Side-chain replacements in an antibody Fv against a DUF190 domain-containing protein

The target was a DUF190 domain-containing protein: MKQSGIGRLLRIFVDENDRWYGQPLYTAIVEALRRNGAAGATVFRSVEGFGAHRELHQAHIFSLMPNLPILIEVVDSEERIDALVPLIEEMVSEGLVTLERVEFFRYSREPG

The starting Fv, numbered sequentially along each chain, was: VH: QVQLVQSGAEVKKPGASVKVSCKAFGYNLIIAVIHWVRQAPGQGLEWVGWIPLFNGNTNYAQKFQGRVTMTRDTSISTAYMELSRLRSDDTAVYYCARPLYDPVAGGAKYYWGQGTMVTVSS VL: DIQMTQSPSSVSASVGDRVTIACRASQSVSNWFNWYQQRPGKAPQLLIYAASTLHSGVPSRFSGSGSGTDFTLTINSLQPEDFATYYCQQDKNFILTFGGGTKLEIK

Predicted structure:
Amino acid sequence: MKQSGIGRLLRIFVDENDRWYGQPLYTAIVEALRRNGAAGATVFRSVEGFGAHRELHQAHIFSLMPNLPILIEVVDSEERIDALVPLIEEMVSEGLVTLERVEFFRYSREPG
Amino acid sequence: QVQLVQSGAEVKKPGASVKVSCKAFGYNLIIAVIHWVRQAPGQGLEWVGWIPLFNGNTNYAQKFQGRVTMTRDTSISTAYMELSRLRSDDTAVYYCARPLYDPVAGGAKYYWGQGTMVTVSS
Amino acid sequence: DIQMTQSPSSVSASVGDRVTIACRASQSVSNWFNWYQQRPGKAPQLLIYAASTLHSGVPSRFSGSGSGTDFTLTINSLQPEDFATYYCQQDKNFILTFGGGTKLEIK
């Protein structure tokens, strides 16, 4: 079955070593998204990059222990994404969040 | 409006256990984290531990390791703190507190429950 | 483990006075730092968070300053309702540590 519509792409950029109550921040974000009914989330680990922290933490540029950017992507309806943003803003004390308009097509095996 | 409502006062004997509840209200409840803090009569504030409602991971102050258990019920947005093998110096008001990060100010606001008096007497 | 050293432990002052209360962290907490007022029999009430940001509804005679390890709460022109106990608190790394408290008494 094919469903289509206009939705939003939510992108969340955080650093790999960011922590949130005893776990990696990106892990906590994915779990919060899942429990708040997001259709799905995908986490991308960068192989090279720098984030907003560079301007505040110049010493990290020379660290032997990499703290690479992590990207979390969520595609869902505008309504669902708008409901998720307040959760993300509370968890992300340092990082970048972007929203993009997308056309989506969802495929399922259930006849409906 | 963020609010925390705690269970009522308890009187216990040494060696017993007590379980205090903290029901959370407001927005962003999915990611709510509940800290527990106690205050013995005439004394300062002492951190006991924390529990996020959505995943139930815990962190306890070393002083309470082995005697405290924190749990939650996400369906009713409620955290619990159970303290076992009570002794008289566990007599205190037990507070729950919830941080709410303010991204504009760059810090966390803490909202407190009303407190639960636990009295341990022989 | 971050220790918070609060001074003085008590202060006597008159209505209209200016009072300062100091708090020192054993290591940097950046601006993850709060001030509370507590009246007898009541829960602590937030005054200042993020070191210097006034919580909603708190009178402008309260102010906070500092960052890192050294923090100050200032109360300008004391009012009768300001006689209470004040606590500092840090939450860097999600563990709460409180100062020992400062009891502000009417002279």

Every structure and every effect on binding described here was predicted by computation rather than measured.

In round 1, the binder bearing VH F54V/P99W was predicted to engage the target far less tightly than its parent, the starting Fv. VH F54 had rested against target W20, E31, A32 and R35, while VH P99 had only grazed target Y21 and E90. The variant had no reliable pose, but valine may have left a gap, or tryptophan may have crowded the interface.

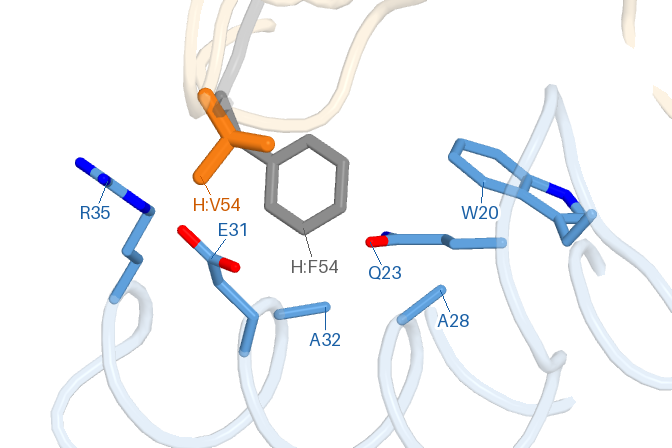
VH F54V is overlaid on the parent's pose near target W20, E31, A32 and R35, with the old side chain gray, the new one orange and target residues blue. Only one of the repeated predictions is pictured each time, with dashes for its possible hydrogen bonds; some don't hold up in repeat predictions, and the text doesn't count them.

With the same parent as the baseline, round 2's VH W50S/P99S and VL F94Y sharply lowered predicted affinity. VH W50 and VL F94 had together covered the target loop from R19 to G22. No dependable complex emerged, so the loss of the large tryptophan ring was only one plausible cause.

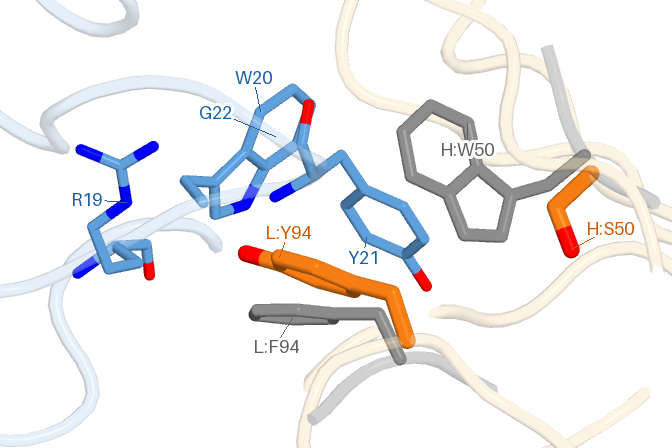
VL F94Y and VH W50S are overlaid on the parent's pose beside target R19, W20, Y21 and G22.

On round 3's prediction, VH L53F/F54L/L100V would make binding stronger. In CDR-H2, VH L54 kept the phenylalanine's contacts, including a backbone hydrogen bond to target R35, and also reached target A28. VH F53 now brushed target R35, while VH V100 eased away from target E90. Nearby, VH P52 and N55 gained contacts with target Y21. Branched leucine may have fitted better between the target's W20 and its adjacent helix, though no replacement was tested alone. This variant became the parent.

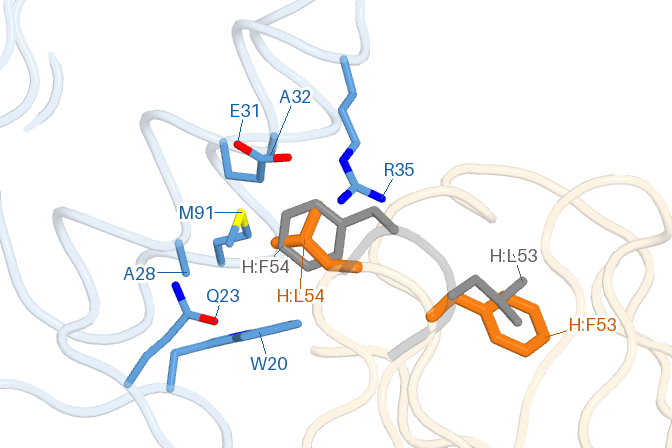
VH F54L and L53F are shown with target W20, A28, E31, A32 and R35.

Against the new parent, VH N28Y in round 4 was predicted to leave binding about unchanged. The asparagine had hydrogen-bonded to target E90 and the backbone of target P86. Tyrosine instead lay across target P86, L87 and E90, and a salt bridge from VH R98 to target E90 disappeared. Added packing may have offset the lost polar contacts. The parent was kept.

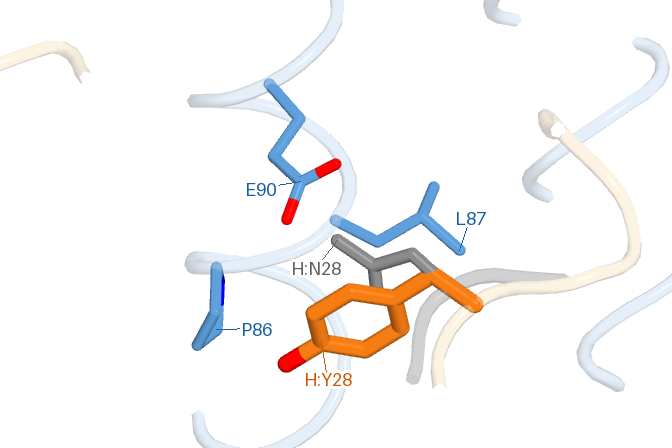
VH N28Y is shown with target P86, L87 and E90.

With VH N28T/L54F in round 5, the modelled binder gripped the target far worse. The replacements altered the asparagine bonded to target P86 and E90 and removed the leucine that reached target A28. Since the starting Fv had accommodated VH F54, ring size alone was an incomplete explanation, and there was no trustworthy pose to inspect.

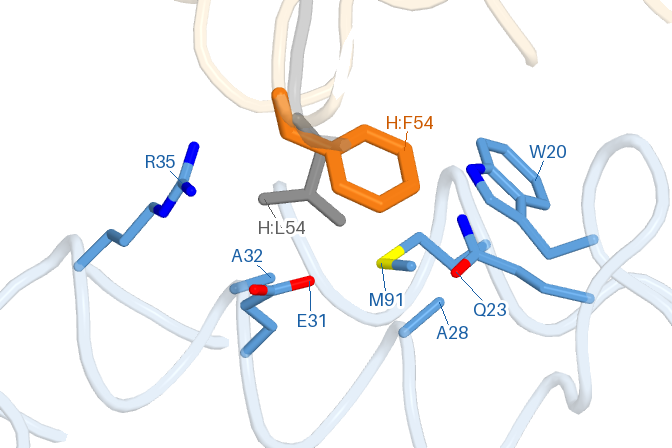
VH L54F is shown among target W20, A28, E31, A32 and R35.

In round 6, the binder bearing VH I31V/N55D and VL F94Y was predicted to engage the target about as tightly as the parent. VH V31 lost target E90 but held the hydrophobic patch of W20, L87 and M91. VH D55 kept a hydrogen bond to target Q23 while losing the one to Y21. VL Y94 still leaned on target W20 and Y21 and hydrogen-bonded to the R19 backbone. These conservative changes seemed tolerable together, but were not carried forward.

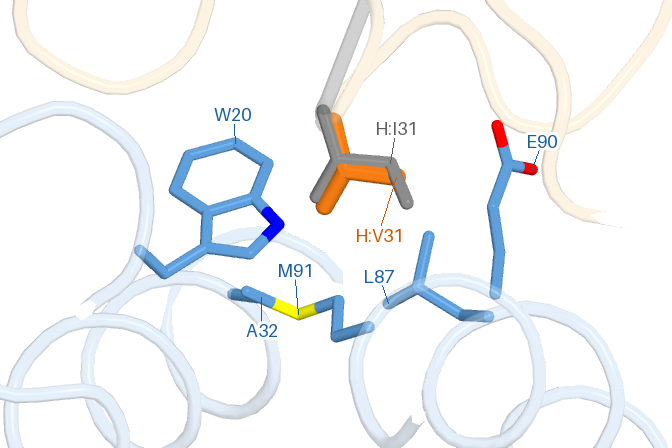
VH I31V is shown with target W20, A32, L87, E90 and M91.

Relative to the parent, round 7's VH K109R kept computed affinity near baseline. Neither side chain made lasting contact with the target from this CDR-H3 position, and both were positively charged, which probably explained the indifference. Lysine stayed.

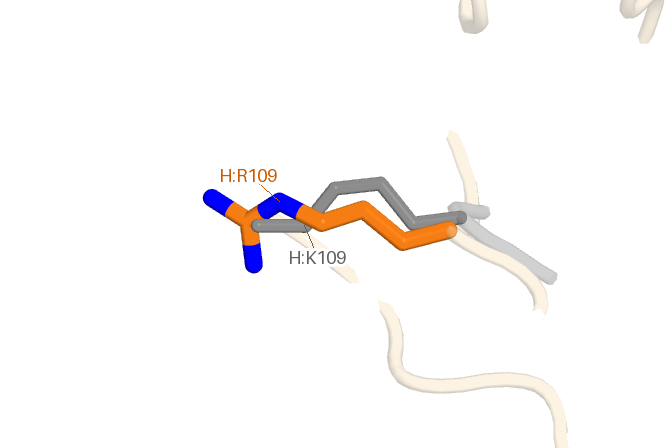
VH K109R is shown with no target residue close enough to draw.

On round 8's prediction, VH N28R/P52I would make binding weaker. VH R28 formed a salt bridge with target E90 but gave up the hydrogen bond to the P86 backbone. VH I52 touched target W20 and Y21, as proline had. However, VH I30, I31 and N55 all shed contacts, suggesting that small shifts in the binder's loops outweighed the new charge pair.

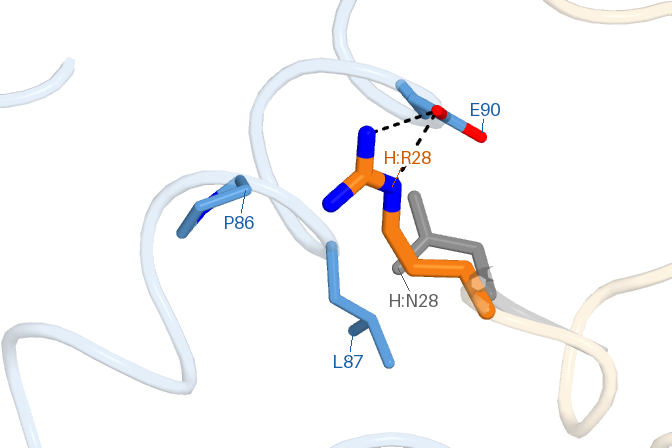
VH N28R is shown with target P86, L87 and E90.

Against the parent, VH H35Q/R98S in round 9 was predicted to make a much poorer binder. VH H35 had hydrogen-bonded to target Y21, and VH R98 had paired with target E90. Serine could not supply that charge, but round 4 had lost the same bridge without apparent cost. Lacking a credible pose, the drop remained unexplained.

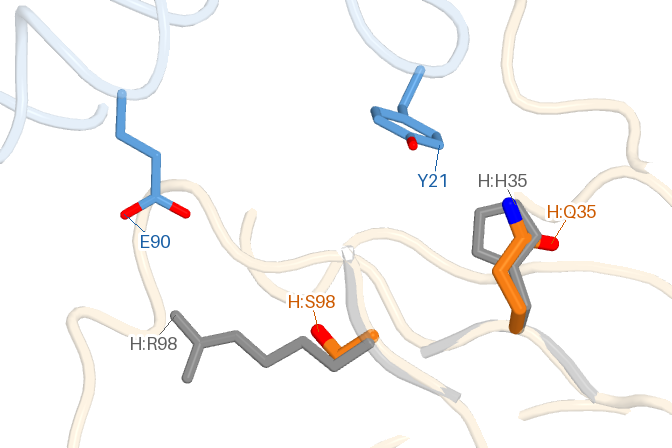
VH R98S and H35Q are overlaid on the parent's pose near target Y21 and E90.

With VH I31Y/V33L and VL F94M in round 10, the binder's predicted grip was far worse. All the original residues had touched target W20, and VH V33 and VL F94 had also met target Y21. The variant could not be placed with confidence, but the larger CDR-H1 side chains may have overfilled a snug site.

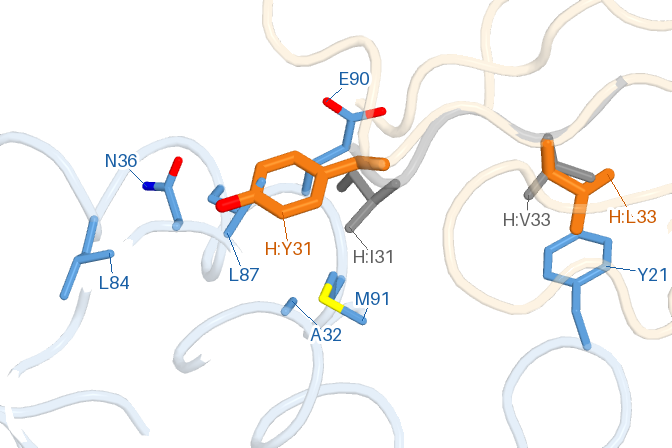
VH I31Y and V33L are overlaid on the parent's pose near target Y21, L87, E90 and M91.

In round 11, the binder bearing VH N28L/W50Q/P103H was expected to engage the target less tightly than the parent. VH L28 lay against target P86, L87 and E90 without asparagine's hydrogen bonds, and VH Q50 met target Y21 without an aromatic ring. VH H103 gained a hydrogen bond to the backbone of target E89, apparently too little to compensate.

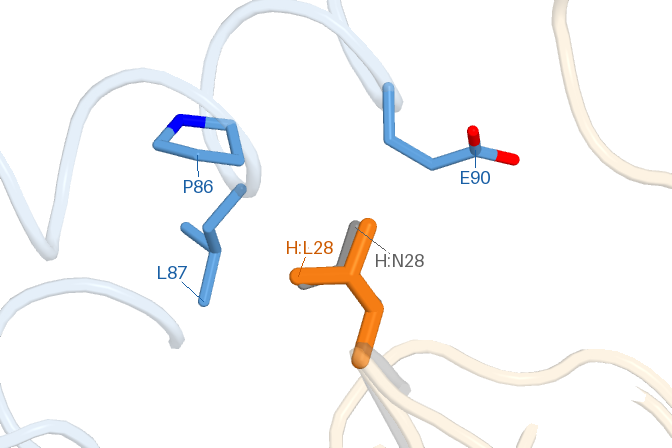
VH N28L is shown with target P86, L87 and E90.

With the parent as the baseline, round 12's VH V33L/L54F greatly lowered predicted affinity. Both replacements added bulk at positions touching target W20, and each had appeared in an earlier steep decline. Crowding was a reasonable guess, although no settled pose was available to support it.

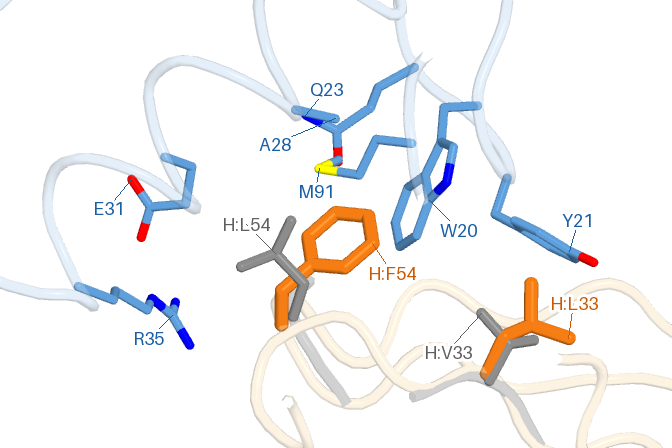
VH L54F and V33L are overlaid on the parent's pose near target W20, Y21, A28 and R35.

On round 13's prediction, VH Y101L would make binding stronger. In CDR-H3, leucine preserved the packing against target E90 and S93 but dropped tyrosine's hydrogen bond to the S93 backbone. VH N28 also gained packing against target E90. The improvement belonged to this replacement alone, perhaps because a smaller side chain let the binder seat more comfortably. This variant became the parent.

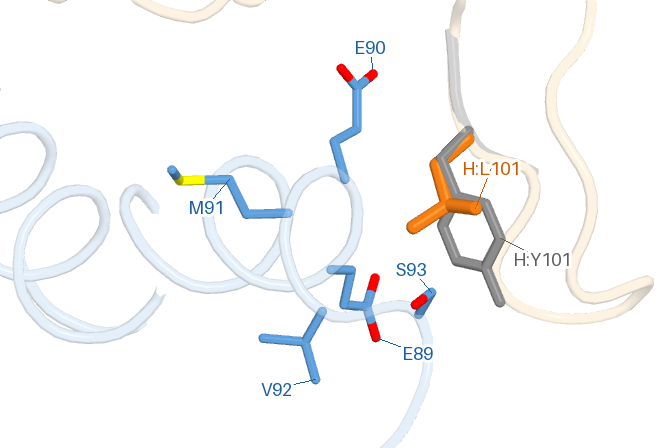
VH Y101L is shown with target E89, E90, M91, V92 and S93.

Against that parent, VH W50I/L54W/V100R in round 14 was predicted to give a far poorer binder. It removed a ring beside target Y21, introduced a bulky one beside target W20, and put a long, charged side chain near target E90. Tryptophan may not have fitted the leucine's space, but the pose was too uncertain to assign blame.

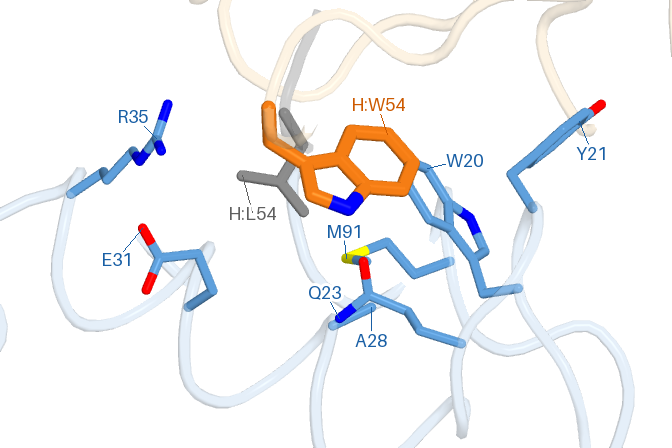
VH L54W is overlaid on the parent's pose near target W20, A28, E31 and R35.

With VH Y27R/W50I/N55Q in round 15, the modelled binder gripped the target worse. VH R27 made a salt bridge with target E90, which tyrosine had only skimmed. VH I50 still touched target Y21, but VH Q55 lost asparagine's hydrogen bonds to target Y21 and Q23. VH H35 also let go of target Y21, and VH P52 and L54 came away from target W20. A looser hold on this loop probably outweighed the bridge.

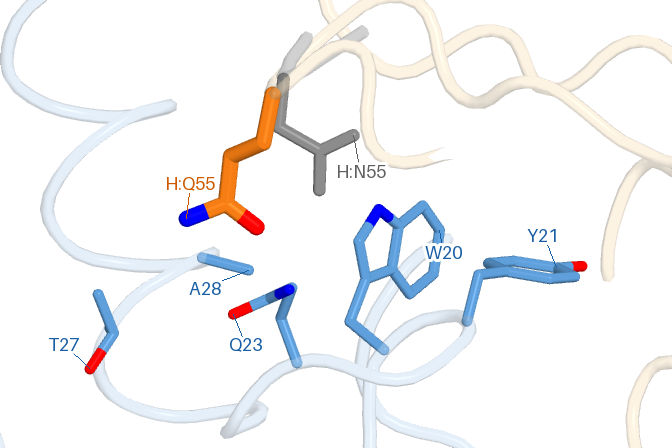
VH N55Q is shown with target W20, Y21, Q23, T27 and A28.

In round 16, the binder bearing VH Y27R/A108R was predicted to engage the target more tightly than the parent. VH R27 again paired with target E90, and VH R108 lightly touched target Y21, where alanine had made no lasting contact. The hydrogen bonds from VH H35 and N55 to target Y21 vanished again, but this time the packing around target W20 survived. The salt bridge was a plausible source of the gain, though neither arginine was tested alone. Both were carried forward.

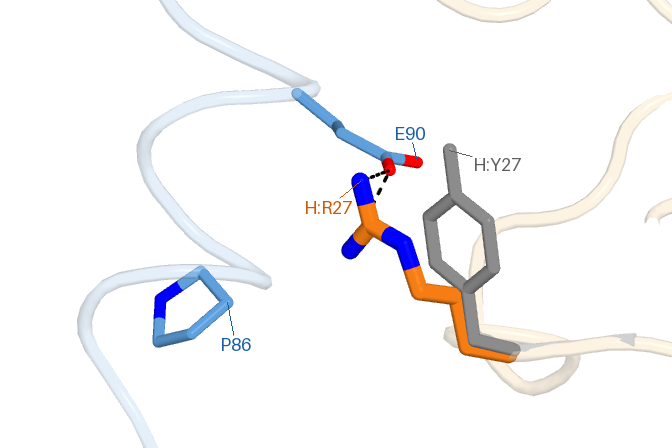
VH Y27R is shown with target P86 and E90.

With this new parent as the baseline, round 17's VH I31Y/V33M and VL F94E steeply lowered computed affinity, leaving no convincing pose. As in round 10, the CDR-H1 side chains facing target W20 grew and the VL ring was removed. Crowding, or the cost of burying glutamate against target W20 and Y21, could have been responsible.

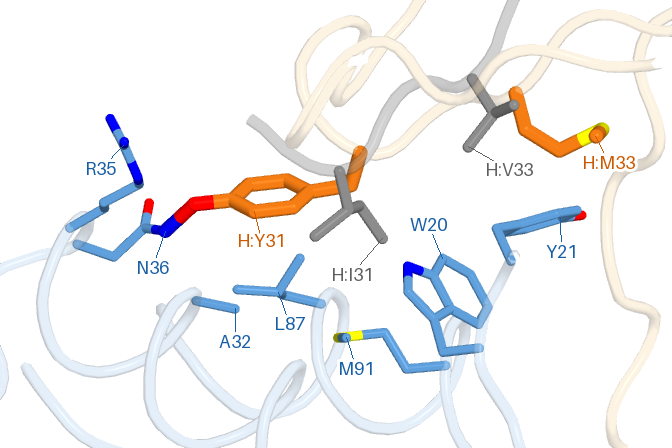
VH I31Y and V33M are shown with target W20, Y21, A32, L87 and M91.

The best design overall came from round 16. It carried VH Y27R/L53F/F54L/L100V/Y101L/A108R with VL unchanged, had a confidently modelled interface, and was predicted to bind far better than the starting Fv.

Its sequence was: VH: QVQLVQSGAEVKKPGASVKVSCKAFGRNLIIAVIHWVRQAPGQGLEWVGWIPFLNGNTNYAQKFQGRVTMTRDTSISTAYMELSRLRSDDTAVYYCARPVLDPVAGGRKYYWGQGTMVTVSS VL: DIQMTQSPSSVSASVGDRVTIACRASQSVSNWFNWYQQRPGKAPQLLIYAASTLHSGVPSRFSGSGSGTDFTLTINSLQPEDFATYYCQQDKNFILTFGGGTKLEIK

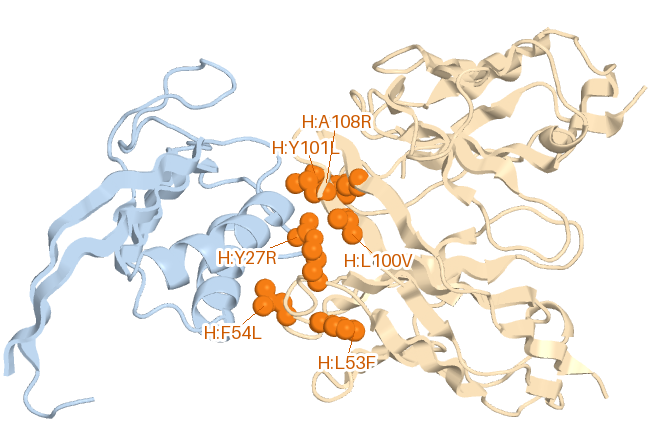
The whole final complex is shown with the target pale blue, the binder pale orange and the side chains that differ from the start as orange spheres.

Taken together, the predictions favored a close hydrophobic fit around target W20 and Y21. That meant compact aliphatic side chains at VH 31 and 33, proline at VH 52, tryptophan at VH 50 and an aromatic ring at VL 94. At VH 54 they favored leucine, spanning target W20 and the helix carrying A28, E31 and A32. At VH 55 they favored a short polar side chain able to hydrogen-bond to target Q23. These preferences were inferred from combined replacements.

Around target E90, the predictions favored arginine at VH 27 for a salt bridge, asparagine at VH 28 for hydrogen bonds (with tyrosine about equal), and leucine at VH 101 for packing. They disfavored variants that enlarged VH 31, 33 or 54, stripped the ring from VH 50 or VL 94, replaced VH P99, or changed VH H35 and R98 together. A new salt bridge or hydrogen bond did not guarantee better predicted binding, and the trade to avoid was gaining one while loosening the fit around target W20.